The target is a protein from Rhodobacterales that contains a pilus assembly protein N-terminal domain. Its binding site spans several β-strands and the neighboring loops, and the binder is a nanobody of 121 residues.

Target sequence: MRYIAHIGLSLCLSLPVGADQVQDNLMIPIIESEGSLVQLEHAASTVFVADPNIASLQVVSNKTVFVLAHMVGKTTLYALDENDDIILQKEIVVHKSLQHLQQQLREQSGS

Starting nanobody: QVQLQESGGGLVQAGGSLRLSCAASGTILSSNTNGWYRQAPGKEREFVAAILGRKVTVYADSVKGRFTISRDNAKNTVYLQMNSLKPEDTAVYYCAVVILDRPTGPYPPYWGQGTQVTVSS

This is the structural model for those sequences.
Amino acid sequence: MRYIAHIGLSLCLSLPVGADQVQDNLMIPIIESEGSLVQLEHAASTVFVADPNIASLQVVSNKTVFVLAHMVGKTTLYALDENDDIILQKEIVVHKSLQHLQQQLREQSGS
Amino acid sequence: QVQLQESGGGLVQAGGSLRLSCAASGTILSSNTNGWYRQAPGKEREFVAAILGRKVTVYADSVKGRFTISRDNAKNTVYLQMNSLKPEDTAVYYCAVVILDRPTGPYPPYWGQGTQVTVSS
């Protein structure tokens, strides 16, 4: 097991219809060095993350994958069933935490 | 033991085409995800294209419409057809085989040794 990370569950995945509706359906935001469990509606035969420098996978079951965020950036998570139908295609967005950003702003102001 | 060998790189003028090949041994390409990645000097290795499962192809935005990934299962070989090449496509191109990650399985994918593609303006 190469990765140990804080599990970060993005509230954007569960948000109702609103100003960021497209982002909720198409994106998985994860804080750098944290992870997120992704549930699939159907059993997957193939899972893939395009940029392994940004995020990696641990397969928990045929319906659950753990996504570990490594580096700030964007990549894409794909899941296919046994018929090669895409059952999930979402953007993984890795970002710094709010606390990290607040610390950086404080340092820039000469604190 | 998985072995991947890229070929087909070289020097080409902007607007030209190249076809990269990756011959595999020690694994069956059609049973796994196959991909192409590239690394320009001083940059991180980046995703180019992949075949997921039997026939689903995915591409980085920067190459969509210009590059085509394909596989010949009888030859256990994956290809990258690169058309309308630009100087920014200059990189070492790596073939990759991605085995479905399990709790103890390896990730990132297995890599070839790379083949240089240089696109002159």
């Amino acid at each position: 097991m190469r990765y140990i990370a804080h599990i970060g569950l993005s509230l954007c995945l569960s948000l109702p219809v609103g100003a960021d509706q497209v982002q909720d359906n198409l994106m998985i935001p994860i804080i750098e060095s944290e992870g997120s469990l992704v549930q699939l509606e159907h059993a997957a035969s193939t899972v893939f993350v395009a940029d392994p420098n940004i995020a990696s996978l641990q397969v928990v079951s045929n319906k659950t994958v753990f996504v570990l965020a490594h580096m700030v950036g964007k990549t894409t998570l794909y899941a296919l069933d046994e018929n090669d139908d895409i059952i999930l295609q979402k953007e993984i967005v890795v970002h710094k935490s709010l606390q990290h950003l607040q610390q950086q702003l404080r340092e820039q102001s000469g604190s | 033991q998985v072995q991947l060998q890229e070929s087909g790189g070289g020097l080409v003028q902007a607007g030209g085409s190249l076809r990269l090949s990756c011959a595999a041994s020690g694994t069956i390409l059609s049973s796994n995800t196959n991909g192409w990645y590239r690394q320009a000097p001083g940059k991180e290795r980046e995703f180019v294209a992949a075949i997921l499962g039997r026939k689903v192809t995915v591409y980085a935005d920067s190459v969509k419409g210009r590059f085509t990934i394909s596989r010949d299962n009888a030859k256990n070989t994956v290809y990258l057809q690169m058309n309308s090449l630009k100087p920014e496509d200059t990189a070492v191109y790596y073939c990759a085989v991605v085995i479905l990650d399990r709790p103890t399985g390896p990730y990132p994918p297995y890599w070839g040794q790379g083949t240089q593609v240089t696109v002159s303006s």

Every structure and binding effect described here is computed rather than measured. Residues are numbered sequentially along each chain, not by an antibody scheme.

The target's strands present the hydrophobic side chains of Phe48, Tyr78 and Leu80, while its loops supply Pro52 and the acidic Asp84. The nanobody lays its second complementarity-determining region, CDR2, across the hydrophobic group and Asp84. CDR1 meets target Phe48, CDR3 runs past target Val47, Val49 and Ser56, and framework residues also join in. Each mutant is built on and compared with the template, meaning the best design so far.

By the model's reckoning, the R54D/V56Y mutant is a far weaker binder than the template. In CDR2, Arg54 originally forms a salt bridge and a backbone hydrogen bond with target Asp84, while binder Val56 rests against target Leu80 and Asp84. The mutant cannot be placed reliably on the target. Facing one acid with another probably causes repulsion, and tyrosine may be too bulky, but the two effects cannot be separated.

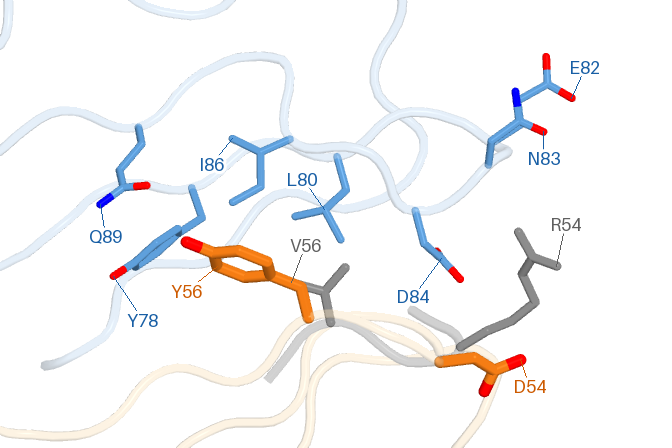
R54D/V56Y is shown with old side chains in gray, new ones in orange, and nearby target residues, including Leu80 and Asp84, in blue. Only one of the repeated predictions is pictured each time, with dashes for its possible hydrogen bonds; the description keeps to bonds found in a majority of the models.

Predicted affinity for L52F/L100S is severely compromised. Leu52 of CDR2 nestles among target Phe48, Tyr78 and Leu80, and Leu100 of CDR3 leans on target Val47. No trustworthy arrangement emerges for the mutant. A rigid ring could crowd the first site, and small, polar serine could give up nonpolar contact at the second.

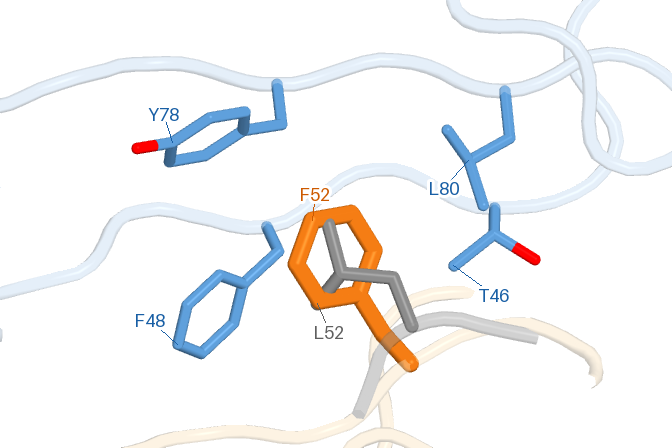
L52F is shown beside target Thr46, Phe48, Tyr78 and Leu80.

When P108I is introduced, the modelled complex is about as tight as before, so the template stays. Pro108 of CDR3 only grazes target Pro52, and isoleucine finds no lasting contact. There seems to be little to gain or lose in this exchange.

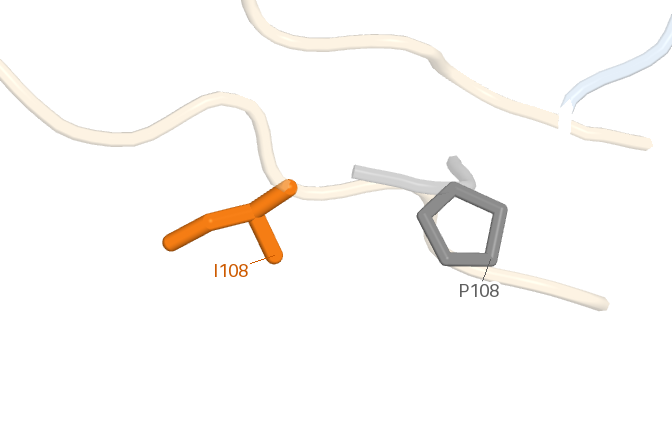
P108I is shown with the old binder overlaid on the new pose and no target residue close enough to draw.

Calculations indicate that Y107W disfavors complex formation. Tyr107 of CDR3 hydrogen-bonds to the backbone of target Val49 and lies against target Ser56. Tryptophan touches target Pro52 instead, and binder Val98 loses contact with target Phe48. The larger ring, which has no hydroxyl, apparently cannot reproduce tyrosine's polar anchor.

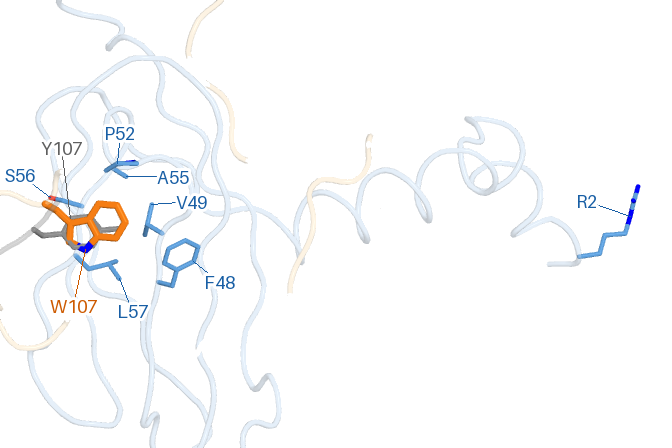
Y107W is shown with target residues including Val49, Pro52 and Ser56.

The model rates V56K a weaker binder than the template. Lysine keeps this CDR2 position against target Leu80 but trades target Asp84 for Ile86. A positive charge near an aspartate looks attractive on paper, yet no salt bridge appears. Its neighbors are hydrophobic, which probably suits compact valine better.

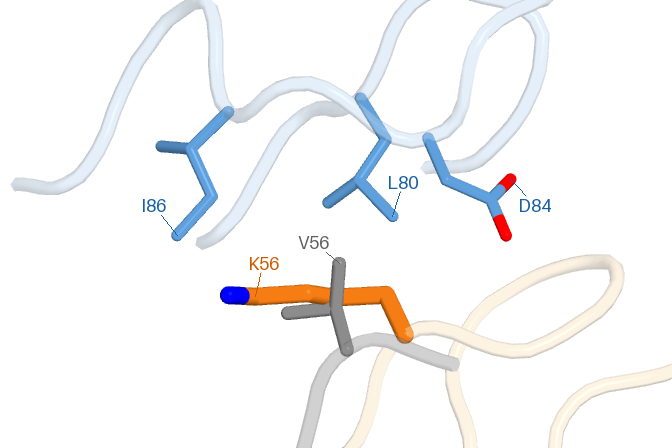
V56K is shown beside target Leu80, Asp84 and Ile86.

Predicted affinity for T33N/R102L is essentially unaltered, and the pair is not kept. In CDR1, Asn33 retains threonine's contact with target Phe48 and adds hydrogen bonds to target Thr46 and the Val47 backbone. In CDR3, Leu102 settles against target Ser45 and Val59, where arginine only brushes the latter. Binder Leu100 and Pro106 also gain contacts, while binder Val98 leaves target Phe48. The contacts do not explain why these additions bring no net benefit.

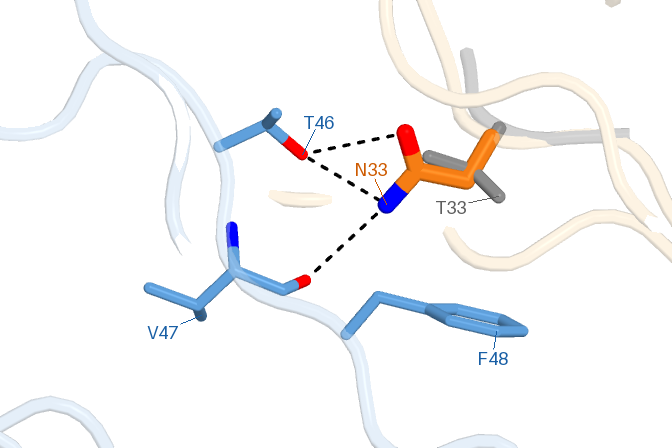
T33N is shown beside target Thr46, Val47 and Phe48.

When L100K is introduced, the predicted complex is tighter, and this mutant becomes the template. Leucine at this CDR3 position touches target Val47, whereas lysine lies along target Thr46 and hydrogen-bonds to it. Lysine offers a hydrocarbon stem with a polar tip, a plausible match for threonine's methyl and hydroxyl groups.

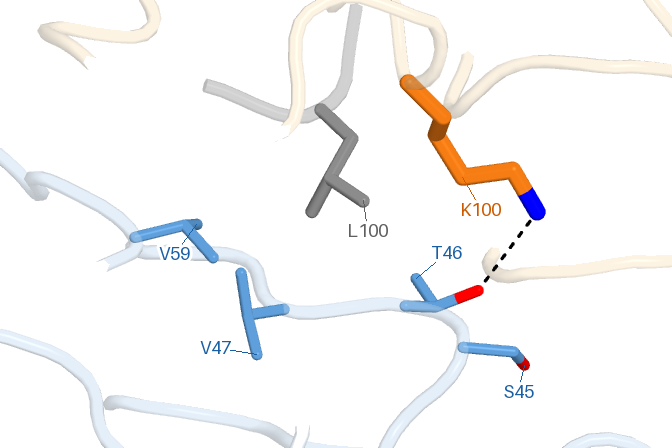
L100K is shown beside target Ser45, Thr46, Val47 and Val59.

Calculations indicate that K100R/Y107W disfavors binding. Arginine preserves lysine's hydrogen bond and packing with target Thr46. Binder Tyr107 only skims target Val47 and Leu57 in this template, and tryptophan sits against target Ser56 and Leu57. These contacts give no clear reason for the decline. Tryptophan is a suspect given its earlier result alone, but arginine may contribute.

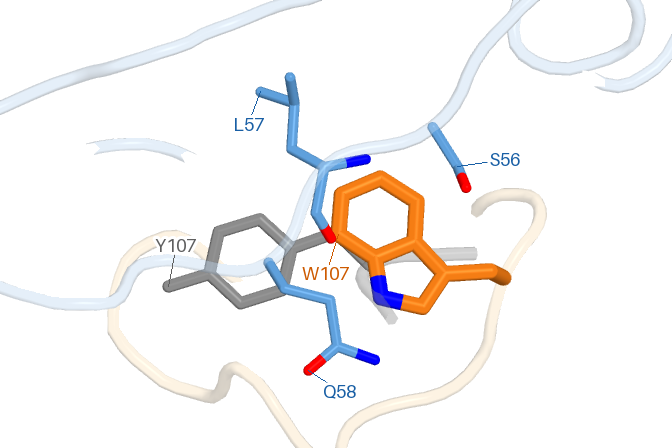
Y107W is shown near target Ser56, Leu57 and Gln58, with the old binder overlaid on the new pose.

By the model's reckoning, V56W binds more weakly than the template. Valine here contacts target Leu80, Asp84 and Ile86. Tryptophan keeps only the Ile86 packing and adds a hydrogen bond to the target's Asp84 backbone. Binder Lys55 gains interactions, including a salt bridge with target Asp85, while binder Lys100 loses its bond to target Thr46. The new polar contacts may not repay the loss of valine's close fit.

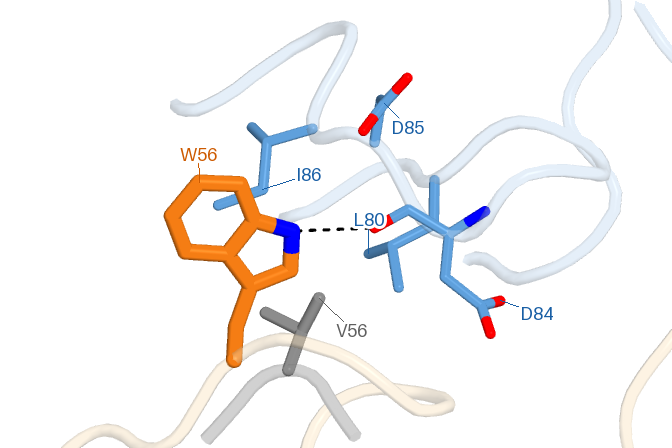
V56W is shown beside target Leu80, Asp84, Asp85 and Ile86.

Predicted affinity for V58I is improved, and the substitution joins L100K in the template. Val58 of CDR2 touches target Tyr78, and isoleucine, one carbon larger, reaches target Phe48 as well. Fuller coverage of these aromatic rings is the likely benefit. Elsewhere, binder Gly105 gains a backbone hydrogen bond with target Val59, and the bond from binder Lys100 to target Thr46 disappears.

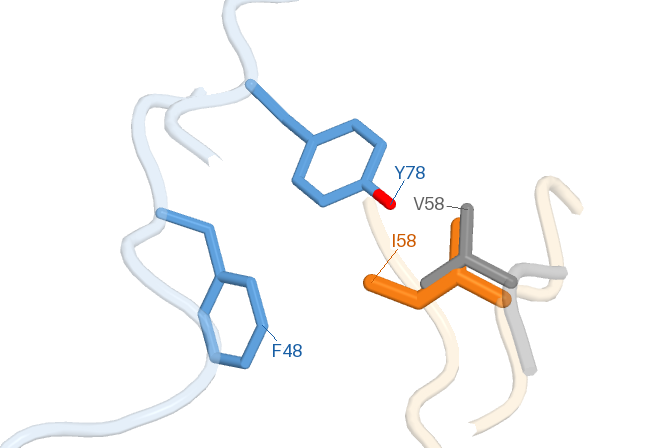
V58I is shown beside target Phe48 and Tyr78.

When I58L is introduced, the modelled complex is weaker. Both isomers touch target Phe48 and Tyr78, and binder Tyr107 even gains contacts with target Val47 and Leu57, so the list of partners does not explain the result. Shape may matter, since isoleucine branches next to the backbone, as valine does, and leucine branches one carbon farther out.

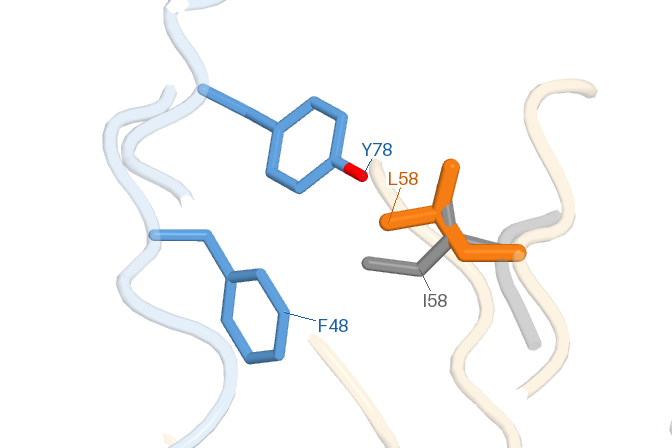
I58L is shown beside target Phe48 and Tyr78.

Calculations indicate that T33N/V98F favors complex formation, and both substitutions enter the template. Binder Asn33 again adds hydrogen bonds to target Thr46 and the Val47 backbone while staying against Phe48. In CDR3, Val98 has no stable partner, but phenylalanine reaches that same target ring. Binder Tyr107 shifts from target Val59 to Val49 and Pro52, bonding to the Val49 backbone, while binder Arg45 and Gly105 lose backbone hydrogen bonds. An amide suits exposed polar groups and one aromatic ring suits another, but neither substitution is tested alone, so the credit belongs to the pair.

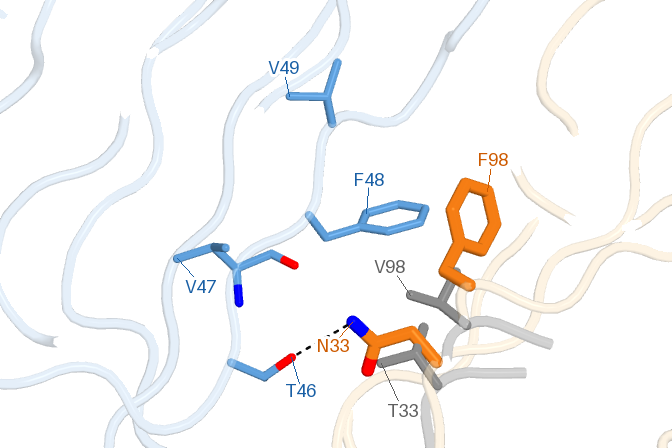
T33N/V98F is shown beside target Thr46, Val47, Phe48 and Val49.

The model rates I58L/K100T a weaker binder than the template. Leucine still meets target Phe48 and Tyr78, while threonine gives up lysine's faint contact with target Ser45. Binder Phe98 gains target Pro52, but binder Lys55 loses its backbone bond to target Asp84. The result agrees with that of I58L alone and leaves threonine's share unknown.

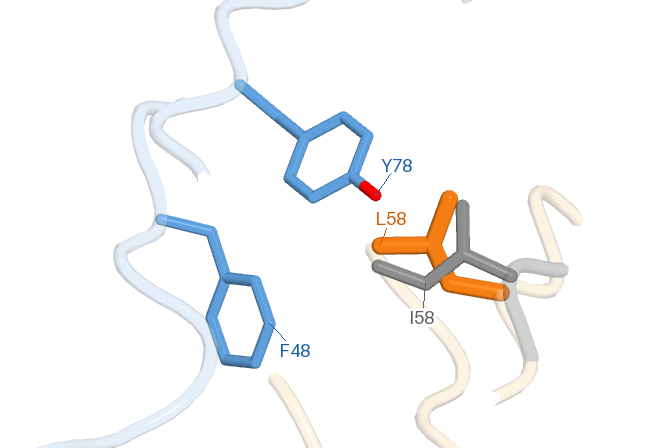
I58L is shown with target Phe48 and Tyr78.

Predicted affinity for P108Y is compromised. Neither proline nor tyrosine holds a steady contact with the target. However, the binder's adjacent Tyr107 loses its hydrogen bond to target Val49 and its packing against Val49 and Pro52, even as binder Gly105 regains its bond to target Val59. The cost is probably indirect, arising from a change in the shape of CDR3.

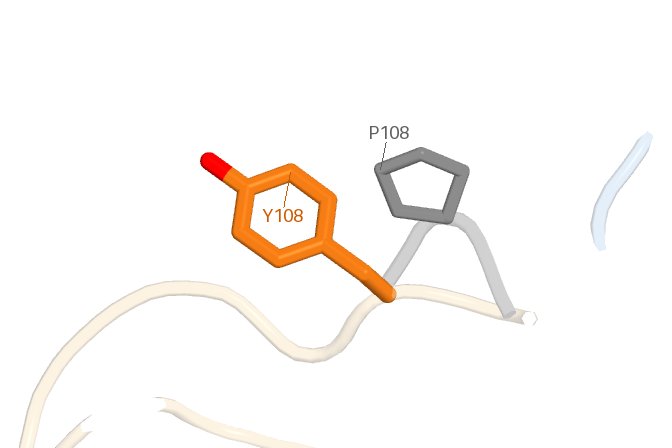
P108Y is shown with no target residue close enough to draw.

When P109D is introduced, the predicted complex is far weaker. Pro109 of CDR3 rests on target Pro52, whereas aspartate finds no stable partner and the nanobody shifts. Binder Asn33 loses its bond to the target's Val47 backbone, and framework Tyr37 loses its packing with target Ala50 and Pro52. New salt bridges from binder Lys55 and Lys100 to target Asp85 and Asp84 do not compensate. Proline probably supplies both a nonpolar surface and useful stiffness.

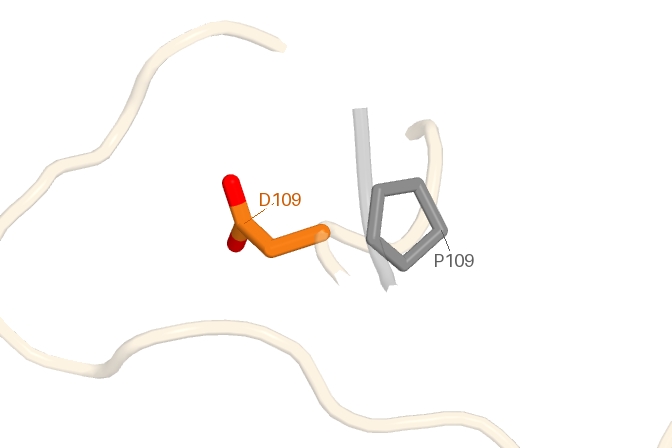
P109D is shown with the old binder overlaid on the new pose and no target residue within drawing range.

Calculations indicate that G53H/V56W strongly disfavors complex formation. Gly53 of CDR2 lies just within reach of target Thr46, Leu80 and Asp84, and binder Val56 contacts the latter two. The mutant has no dependable placement. V56W is already unfavorable alone in an earlier template, and histidine may add crowding where glycine has no side chain.

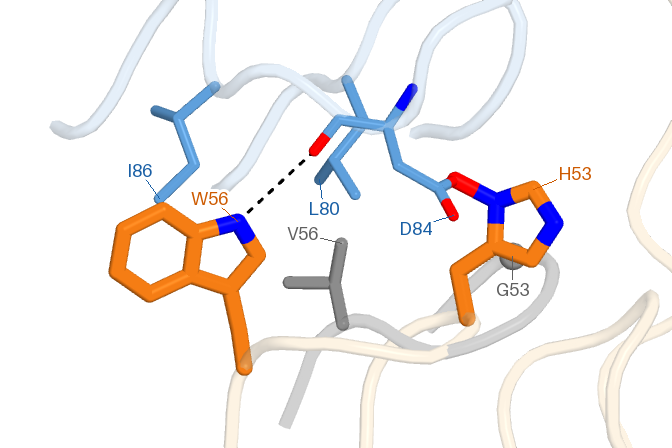
G53H/V56W is shown beside target Leu80, Asp84 and Ile86.

By the model's reckoning, Y107R is a far weaker binder than the template. Binder Tyr107 now bonds to the target's Val49 backbone and fits among its Val49, Pro52, Ser56 and Leu57. Arginine keeps none of this, and binder Asn33 and Lys55 lose hydrogen bonds to target Val47 and Asp84. A flexible, charged chain seems a poor substitute for a flat ring tipped with a hydroxyl.

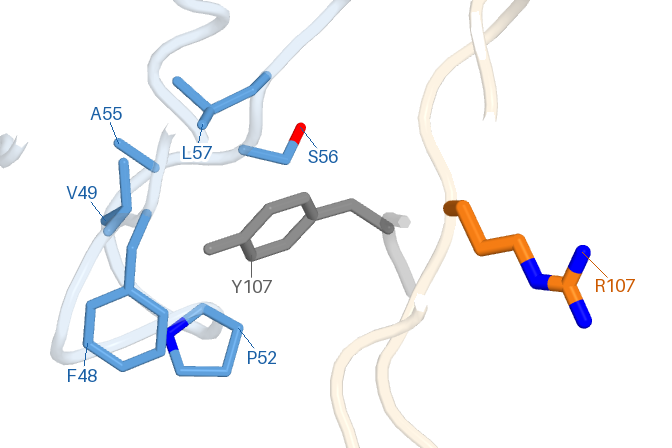
Y107R is shown with target residues including Val49, Pro52, Ser56 and Leu57.

Predicted affinity for P103V is about unaltered, and the template stays. Neither side chain at this CDR3 position makes lasting contact with the target, which probably explains the tolerance.

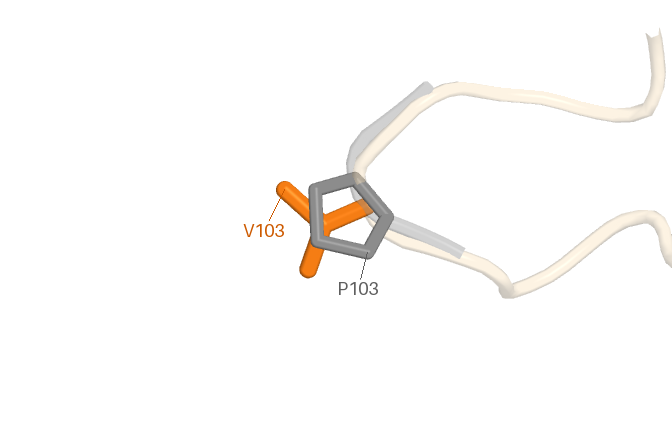
P103V is shown with no target residue near enough to draw.

When V56L is introduced, the modelled complex is far weaker. Leucine keeps target Leu80 but moves from target Asp84 to Ile86. Binder Asn33, Lys55 and Tyr107 lose hydrogen bonds to target Val47, Asp84 and Val49, respectively, although binder Lys100 gains contact with target Thr46. Even a conservative substitution can apparently unsettle distant parts of an interface.

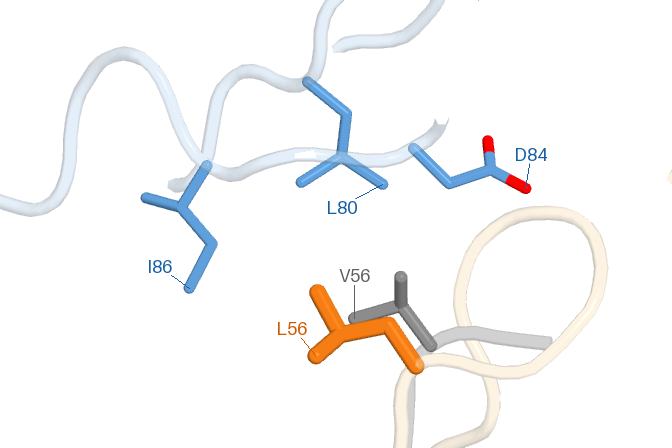
V56L is shown beside target Leu80, Asp84 and Ile86.

The best design overall carries T33N/V58I/V98F/L100K. It is predicted to bind far better than the starting nanobody, and its interface is modelled with confidence.

Final sequence: QVQLQESGGGLVQAGGSLRLSCAASGTILSSNNNGWYRQAPGKEREFVAAILGRKVTIYADSVKGRFTISRDNAKNTVYLQMNSLKPEDTAVYYCAVFIKDRPTGPYPPYWGQGTQVTVSS

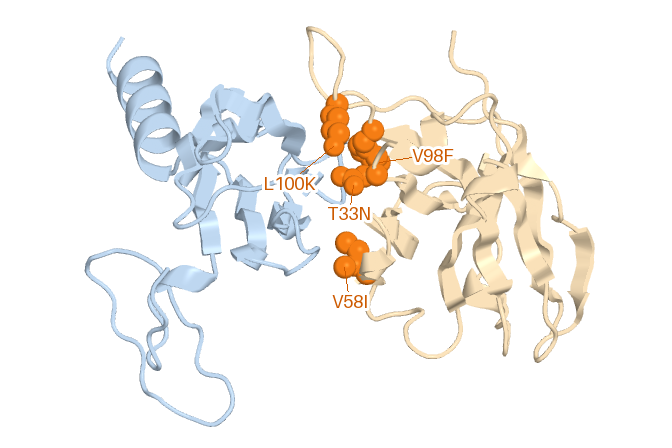
The whole final complex is shown with the target in pale blue, the binder in pale orange, and side chains that differ from the start as orange spheres.

The predictions favor a binder that covers target Phe48, Tyr78 and Leu80 with closely fitting nonpolar side chains. Binder Phe47, Ala50, Leu52, Val56, Ile58 and Phe98 provide that cover. Shape matters as well as hydrophobicity: isoleucine outperforms valine and leucine at binder position 58, and valine outperforms every replacement tried alone at position 56.

Around this core, the favored design holds target Asp84 with Arg54 and the backbone of Lys55. It reaches the target's strand backbone through the amide of Asn33, adopted together with Phe98, and through Tyr107. Binder Tyr37, Pro109 and Trp111 gather around target Pro52. Lysine is preferred to leucine at binder position 100, although its hydrogen bond does not persist in the final model.

The predictions argue against larger side chains at binder position 56, tryptophan or arginine at 107, tyrosine at 108 and aspartate at 109. Extra bulk at 52 or 53 and charge reversal at 54 are also suspect, though each appears only in a double mutant. Added contacts tend not to pay when they disturb the hydrophobic fit or the hydrogen bonds around it.